Editing a minibinder against a Burkholderiales bulb-type lectin domain-containing protein

Target sequence: MSSIVIFSELGEVKIVDEPNYTFGSQDNVQRYTQEENLQPQYTPTSTHGVFLNGAPVVVFGAPGGCSSVHTHSALILNSKLFLAVGDSVVCFSLNDLKLSWASVVDEATCFGIYYESKRMALISHGELDVARLDKNGKILWSSSGADIFSEGFRLEEEYIVVTDFNQRNYRFNYETGVSV

Starting binder, 67 residues: MPYDPNDPEHRAFARQMLERARAAFPDVPDDPGARYYLLRLLRDELGPGHSVKSYLEAVLEIARAER

Folding the sequences together gives this model.
């Protein structure tokens, strides 16, 4: 079972993969105070649990591709947890333990969520799309390439850089998402 | 190499992939899980040097046209 730990002003946040979690079931090994099954009309393909200071506070499920739990699956800003799960990014407030918003950011998988501090830019790395979101989860722009974005991703000072399945490199402008 | 709609082998391949996806997902063009399943199939069947995305788009277009 994969997990990551992020420290926040409200304490230790742990994100765990929960591949066998079944929403609404009394038989789950791990129980969470809240269940958030995103897009419940579809079967979730990714399920991630959240602990705050050792307490299991929420589990998220989303459809799309199978997201993993890794260093770029989540980040914390101003006591808000931003988490990539399935095809989505969620924003969960650690102060009141409530979901602030959820946004579908890719047609398949959201691989990760990133923050560029100079521009205050929240950037999602998806299998098919790179997107920038505002603080309320609105997609400011979304950009795609000739193929799936599976071979590398990084934030550089001037551009977002991604590499696709056929090793093509893309540089997206932070403000517009236009490829240069 | 991208999908070529004028190539009968490309069209036959895209239909084969759609049939496999429909066996697992009743709502292929709309279910996000079906898109992921198709991406995995296409990546495995085509490999490097092909545009997996162009084939995905072709399969989804056929699925939408047949609704």
């Amino acid at each position: 079972m994969s997990s990551i730990v992020i420290f926040s002003e409200l304490g230790e946040v742990k994100i765990v993969d929960e591949p066998n979690y079944t929403f609404g079931s009394q038989d789950n090994v791990q129980r969470y105070t809240q269940e958030e099954n995103l897009q419940p009309q579809y079967t979730p393909t990714s399920t991630h649990g959240v602990f705050l200071n050792g307490a299991p506070v929420v589990v998220f499920g989303a459809p799309g591709g199978c997201s993993s739990v890794h260093t770029h699956s989540a980040l914390i800003l101003n006591s808000k947890l931003f988490l990539a799960v399935g095809d989505s990014v969620v924003c969960f407030s650690l102060n009141d333990l409530k979901l602030s918003w959820a946004s579908v950011v890719d047609e398949a998988t959201c691989f990760g969520i990133y923050y560029e501090s100079k521009r205050m830019a929240l950037i999602s790395h998806g299998e098919l799309d790179v997107a920038r979101l505002d603080k309320n989860g609105k997609i400011l722009w979304s950009s795609s390439g000739a193929d799936i974005f599976s071979e590398g991703f990084r934030l550089e000072e001037e551009y977002i850089v991604v590499t696709d399945f056929n090793q093509r490199n893309y540089r997206f402008n932070y403000e517009t998402g236009v490829s240069v | 190499m991208p999908y070529d709609p004028n190539d009968p082998e490309h069209r036959a391949f895209a239909r084969q992939m759609l049939e496999r996806a429909r066996a697992a997902f009743p709502d292929v063009p709309d279910d996000p899980g079906a898109r992921y399943y198709l991406l995995r199939l296409l990546r495995d069947e085509l490999g490097p040097g092909h545009s997996v995305k162009s084939y995905l788009e072709a399969v989804l277009e056929i699925a939408r046209a047949e609704r």

The site on this bulb-type lectin domain-containing protein consists mostly of loops. The binder's second helix and the loop before it run from target Y42 and P63, past G64 and G65, to E127 and F165. The following loop and the start of the third helix meet target L128, S144 to D147, and N166.

All structures and binding effects here come from computation, not measurement. Each variant is made from and compared with the baseline, the best design so far.

Does Y36F/L39Y reduce the binder's affinity for the target?

Prediction: Yes, it reduces it sharply. Both positions lie in helix 2, where binder Y36 rests on target G64, G65 and C66, and binder L39 on target E127. The variant has no reliable modelled placement. Removing a hydroxyl at 36 or crowding a ring into 39 could be responsible, but the pair does not separate them.

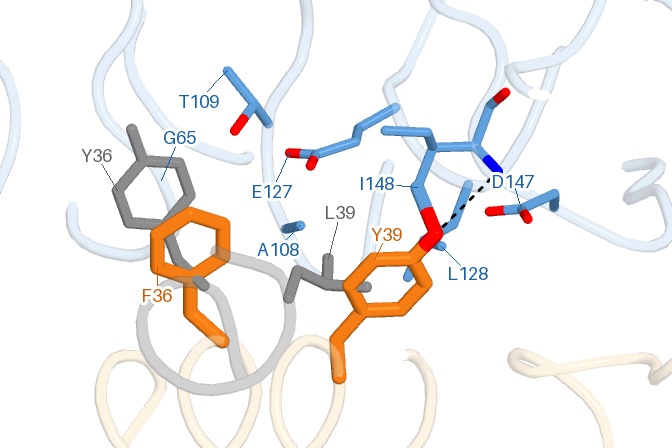
Y36F/L39Y near target G65, A108, E127 and L128, with old side chains gray, new ones orange and target residues blue. Here and below, any dashes link polar atoms that lie close in one sampled model; the text counts only contacts that most of the models share.

Does the G33Q variant hold on to the target more tightly?

Prediction: Seemingly not; its grip loosens. Binder G33, in helix 2, only grazes target G64, while glutamine reaches target T45. Some contacts form elsewhere, but the backbones of binder G49, H50 and V52 lose hydrogen bonds to target N166 and D147. The added bulk may shift how the binder sits.

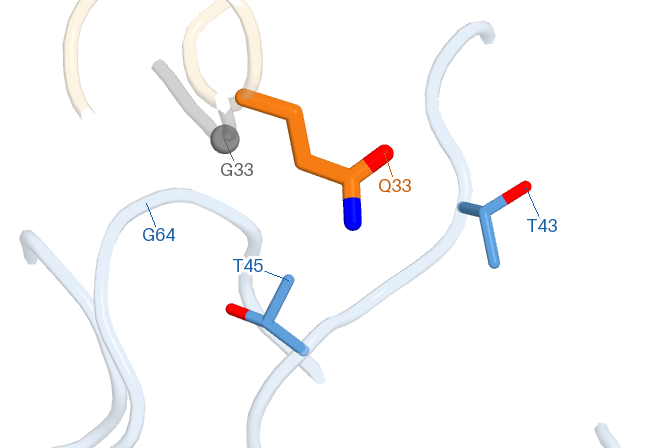
G33Q beside target T43, T45 and G64.

What would you expect if S51D/V52E were applied to the binder?

Prediction: Expect much weaker binding. In the baseline, binder loop residue S51 hydrogen-bonds to the backbone of target A146, while V52, opening helix 3, bonds through its backbone to target D147 and leans on F165. No dependable complex emerges for the variant. Two new carboxylates near target D147 could plausibly repel it.

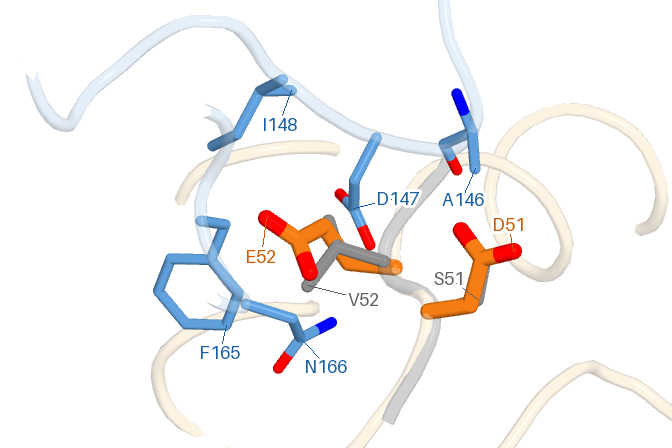
S51D/V52E laid onto the earlier design's pose, near target A146, D147, F165 and N166.

Should R43Q be considered a gain-of-binding variant?

Prediction: No, binding is about the same, and the baseline stays. Arginine and glutamine at this helix 2 position both lie against target F165, which suggests that the positive charge adds little in this baseline.

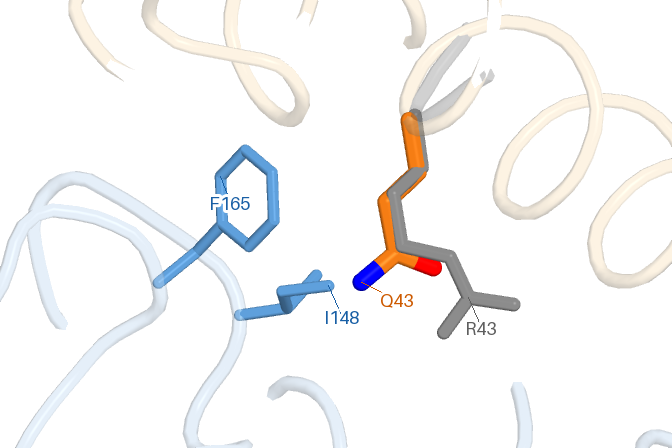
R43Q with target I148 and F165.

Does A12E/L39K lower the binder's affinity?

Prediction: Yes, by a large margin. Binder A12, in helix 1, has no lasting contact with the target, whereas L39 touches target E127. The variant cannot be placed with confidence. Location makes L39K the likelier cause, though this pair alone cannot clear A12E.

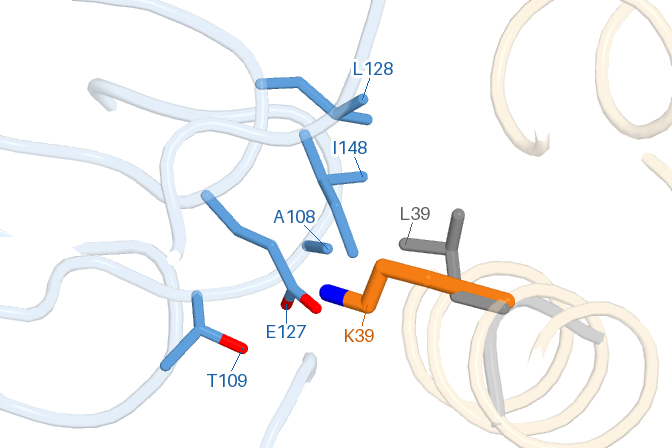
L39K laid onto the earlier design's pose, among target A108, E127, L128 and I148.

Does the L39R variant grip the target more tightly?

Prediction: Seemingly not; its grip loosens greatly. Binder L39 sits against target E127, so arginine might seem to offer a salt bridge, yet no convincing bound arrangement results. Target L128 and I148 are also close, and this partly nonpolar spot may suit a compact hydrocarbon better than a long, charged side chain.

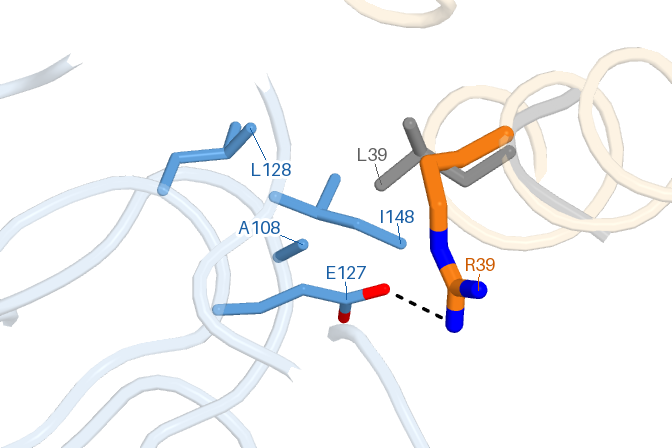
L39R among target A108, E127, L128 and I148.

What would you expect from L39K on its own?

Prediction: Expect far weaker binding, likely. Replacing the leucine that meets target E127 again leaves the binder without a trustworthy placement. Lysine is therefore enough to do the damage without A12E, perhaps because burying its charge costs more than pairing with glutamate returns.

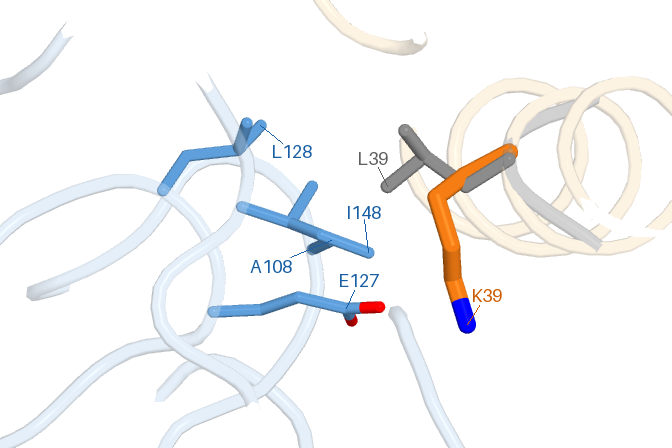
L39K laid onto the earlier design's pose, beside target A108, E127, L128 and I148.

Should G49Q be considered a gain-of-binding variant?

Prediction: Yes, it gains binding and becomes the baseline. Binder G49, in the loop between helices 2 and 3, makes a backbone hydrogen bond to target N166; the glutamine has no consistent target partner. Elsewhere, binder D27 gains a hydrogen bond to target Y42, Y36 reaches target A108, and R43 forms a salt bridge with target D147, while binder H50 and V52 lose contacts. The benefit seems indirect, perhaps a reseating of the binder.

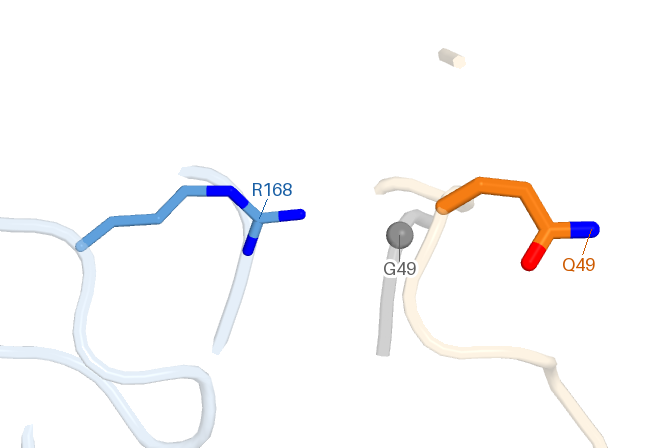
G49Q near target R168, with the old binder laid onto the new pose.

Does Y36R/R67Q reduce affinity for the target?

Prediction: Yes, it reduces it severely. Binder Y36 covers target G64, G65 and A108, while R67, at the binder's C-terminus, makes no regular contact. With no credible complex for the variant, the contacts cannot show which edit is at fault.

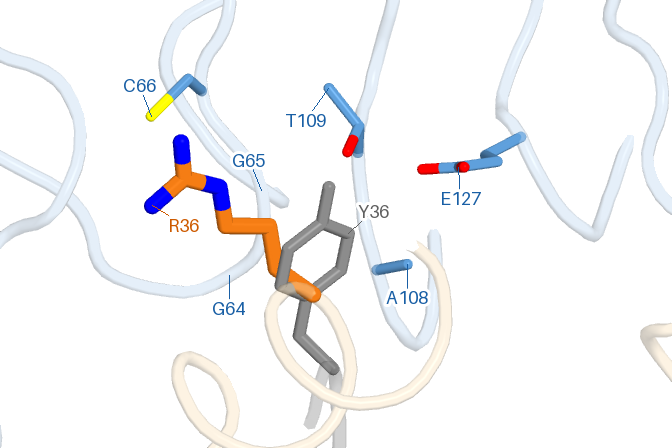
Y36R near target G64, G65, A108 and E127.

Does the Y36R/L39I variant hold on more tightly?

Prediction: Seemingly yes, and both edits join G49Q in the baseline. Binder R36 still lies on target G64 and G65, and trades the contact with A108 for a salt bridge to E127. Binder I39 keeps leucine's contacts with target E127 and I148 but loses L128. Nearby, binder P32 picks up target D87 and R35 engages target E107, although the recently gained D27 hydrogen bond and R43 salt bridge disappear. Since Y36R fares so badly alongside R67Q, isoleucine may help accommodate the arginine, but neither edit is tested alone.

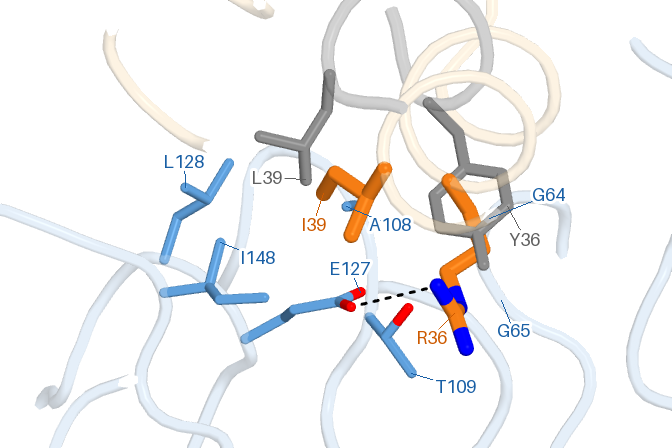
Y36R/L39I with target G64, G65, E127, L128 and I148.

What would you expect if R43Y/H50S were applied?

Prediction: Expect much weaker binding, probably. Binder R43 now lies along target I148 and F165 and forms a salt bridge with E151, on a strand. Binder H50, in the loop, bonds to target N166 through its backbone. The variant's placement is uncertain. Tyrosine cannot keep the salt bridge and serine may alter the loop, so either could contribute.

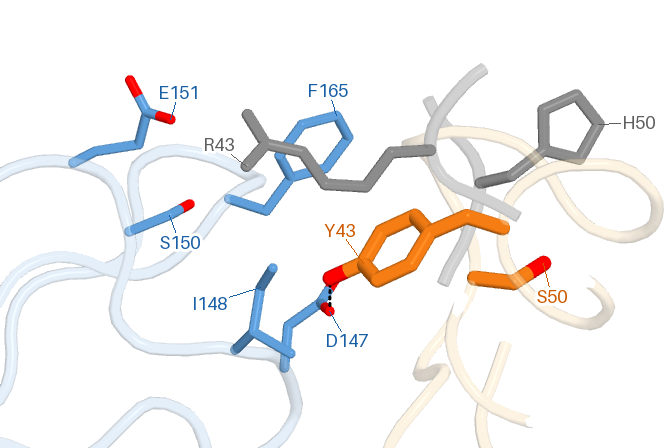
R43Y/H50S near target D147, I148, E151 and F165.

Does S51D count as a gain-of-binding variant?

Prediction: No, it loses binding. Binder S51 only brushes target A146, D147 and N166, whereas aspartate settles on A146 and forms a salt bridge with target R168. Despite other added contacts, binder I39 and R43 both leave target I148, and the bridge to target E151 breaks. The new charge pair may draw the binder away from more useful interactions.

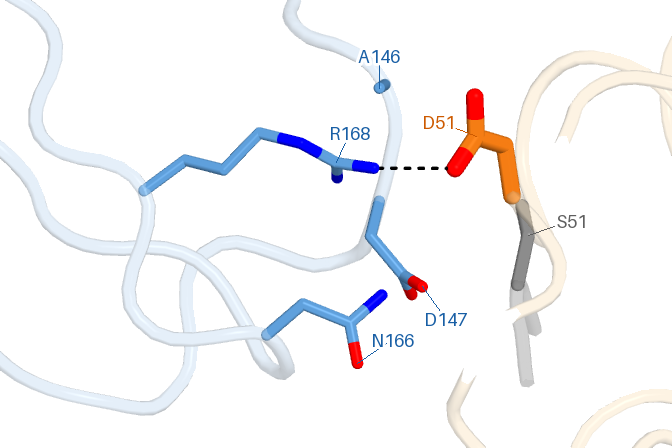
S51D with target A146, D147, N166 and R168.

Does R43Q/S51K reduce the binder's affinity?

Prediction: Yes, steeply. Glutamine cannot reproduce the salt bridge from binder R43 to target E151, and lysine puts a long, charged chain where serine makes only light contact. No reliable complex is found. R43Q is neutral in the starting design, but that design lacks this bridge, so S51K cannot be assigned all the blame.

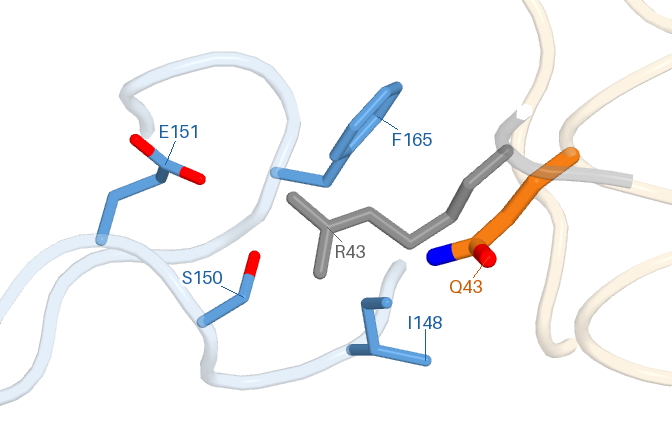
R43Q beside target I148, S150, E151 and F165.

Does the D30W variant cling to the target more tightly?

Prediction: Seemingly not; its grip is far looser. Binder position 30, in the loop before helix 2, keeps its backbone hydrogen bond to target Y42, while binder R35 loses its bond to the backbone of target E107. That hardly explains so large a drop. Aspartate may help shape the loop in a way that bulky tryptophan cannot.

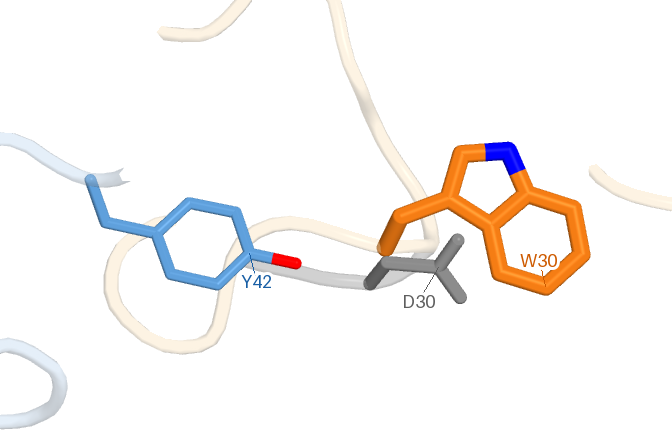
D30W next to target Y42.

What would you expect from R36Q/Q49G?

Prediction: Expect stronger binding, probably; this variant becomes the baseline. Binder Q36 gives up the salt bridge to target E127, stays on G64 and G65, and adds A108. The restored binder G49 recovers its backbone hydrogen bond to target N166, which glutamine only skims, and I39 gains target L128. The E127 bridge thus appears dispensable, though the improvement cannot be credited to either edit alone.

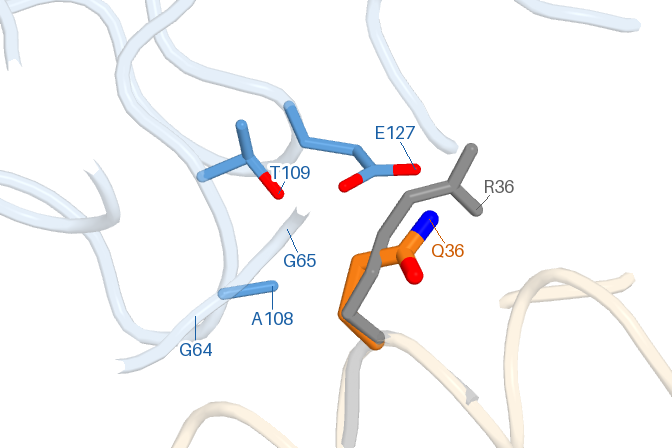
R36Q near target G64, G65, A108 and E127.

Should D30L be considered a gain-of-binding variant?

Prediction: No, it loses a great deal of binding. The backbone bond to target Y42 survives, but binder Q36 slips off target G64 and A108. Leucine, like tryptophan, disturbs contacts several residues away, supporting the inference that binder D30 helps position helix 2.

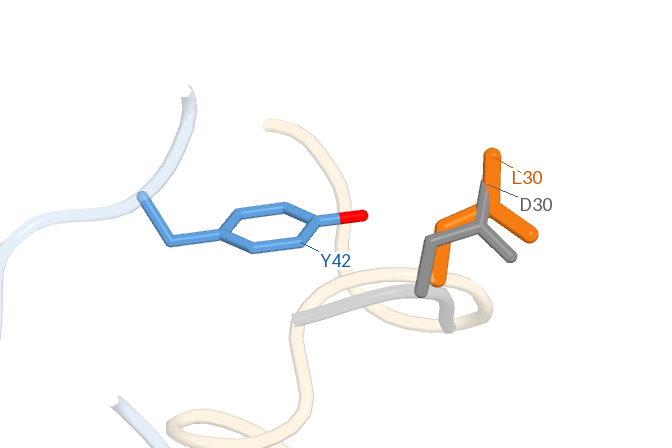
D30L next to target Y42.

Does D31E reduce the binder's affinity for the target?

Prediction: Yes, it reduces it greatly. Binder D31, just before helix 2, rests on target Y42, while glutamate only grazes Y42 and T43. Binder P32 also loses target D87, R35 its hydrogen bond to target E107, and Q36 its contact with target G64. The charge is unchanged, so geometry probably matters: aspartate often caps the start of a helix, and an extra methylene could spoil that fit.

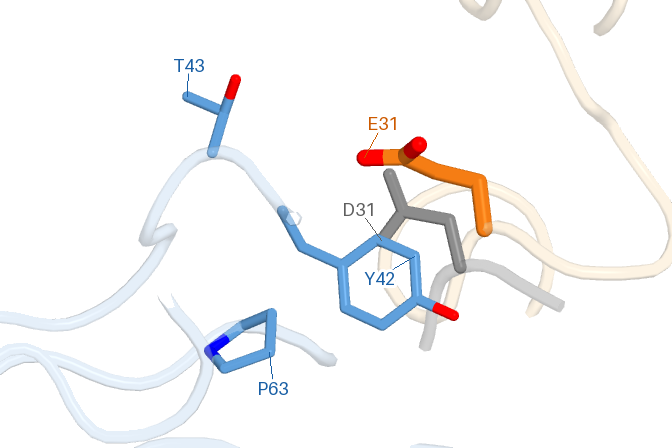
D31E with target Y42, T43 and P63.

The best design overall is the R36Q/Q49G variant, which differs from the start only by Y36Q/L39I and is predicted to bind far better.

Final binder: MPYDPNDPEHRAFARQMLERARAAFPDVPDDPGARQYLIRLLRDELGPGHSVKSYLEAVLEIARAER

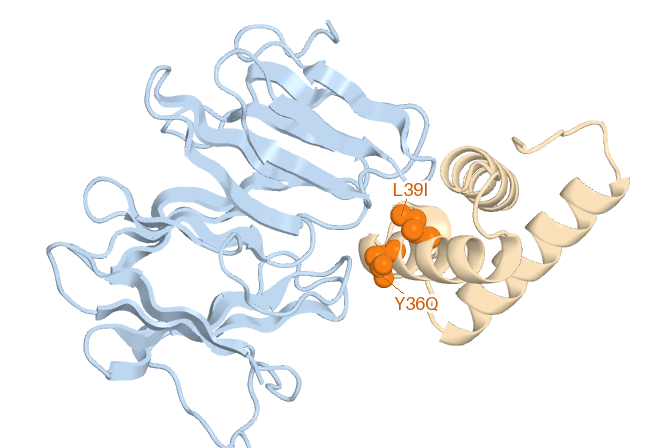
The whole final complex, with the target pale blue, the binder pale orange and the Y36Q/L39I side chains as orange spheres.

What does this target want from a binder?

Along helix 2, the predictions favor a compact aliphatic side chain at binder 39, against target E127, L128 and I148. With isoleucine there, glutamine at 36 suits target G64, G65 and A108. Binder R43 supplies both a long chain for target I148 and F165 and a charge for E151, while binder R35 bonds to the backbone of target E107.

At one end of that helix, they favor keeping binder D30, D31 and P32 around target Y42. Beyond the other, the backbones of binder G49 and H50 meet target N166, although glycine's value depends on context. A small S51 bonds to target D147, nonpolar V52 covers target I148 and F165, and binder K53 and L56 lie against target L128.

The predictions argue against positive charge at 39, hydrophobic replacements at 30, a longer acid at 31, glutamine at 33 and aspartate at 51. Paired edits also cast doubt on aromatic rings at 39 or 43 and an acid at 52. Overall, they favor preserving close packing and loop geometry over adding a salt bridge at their expense.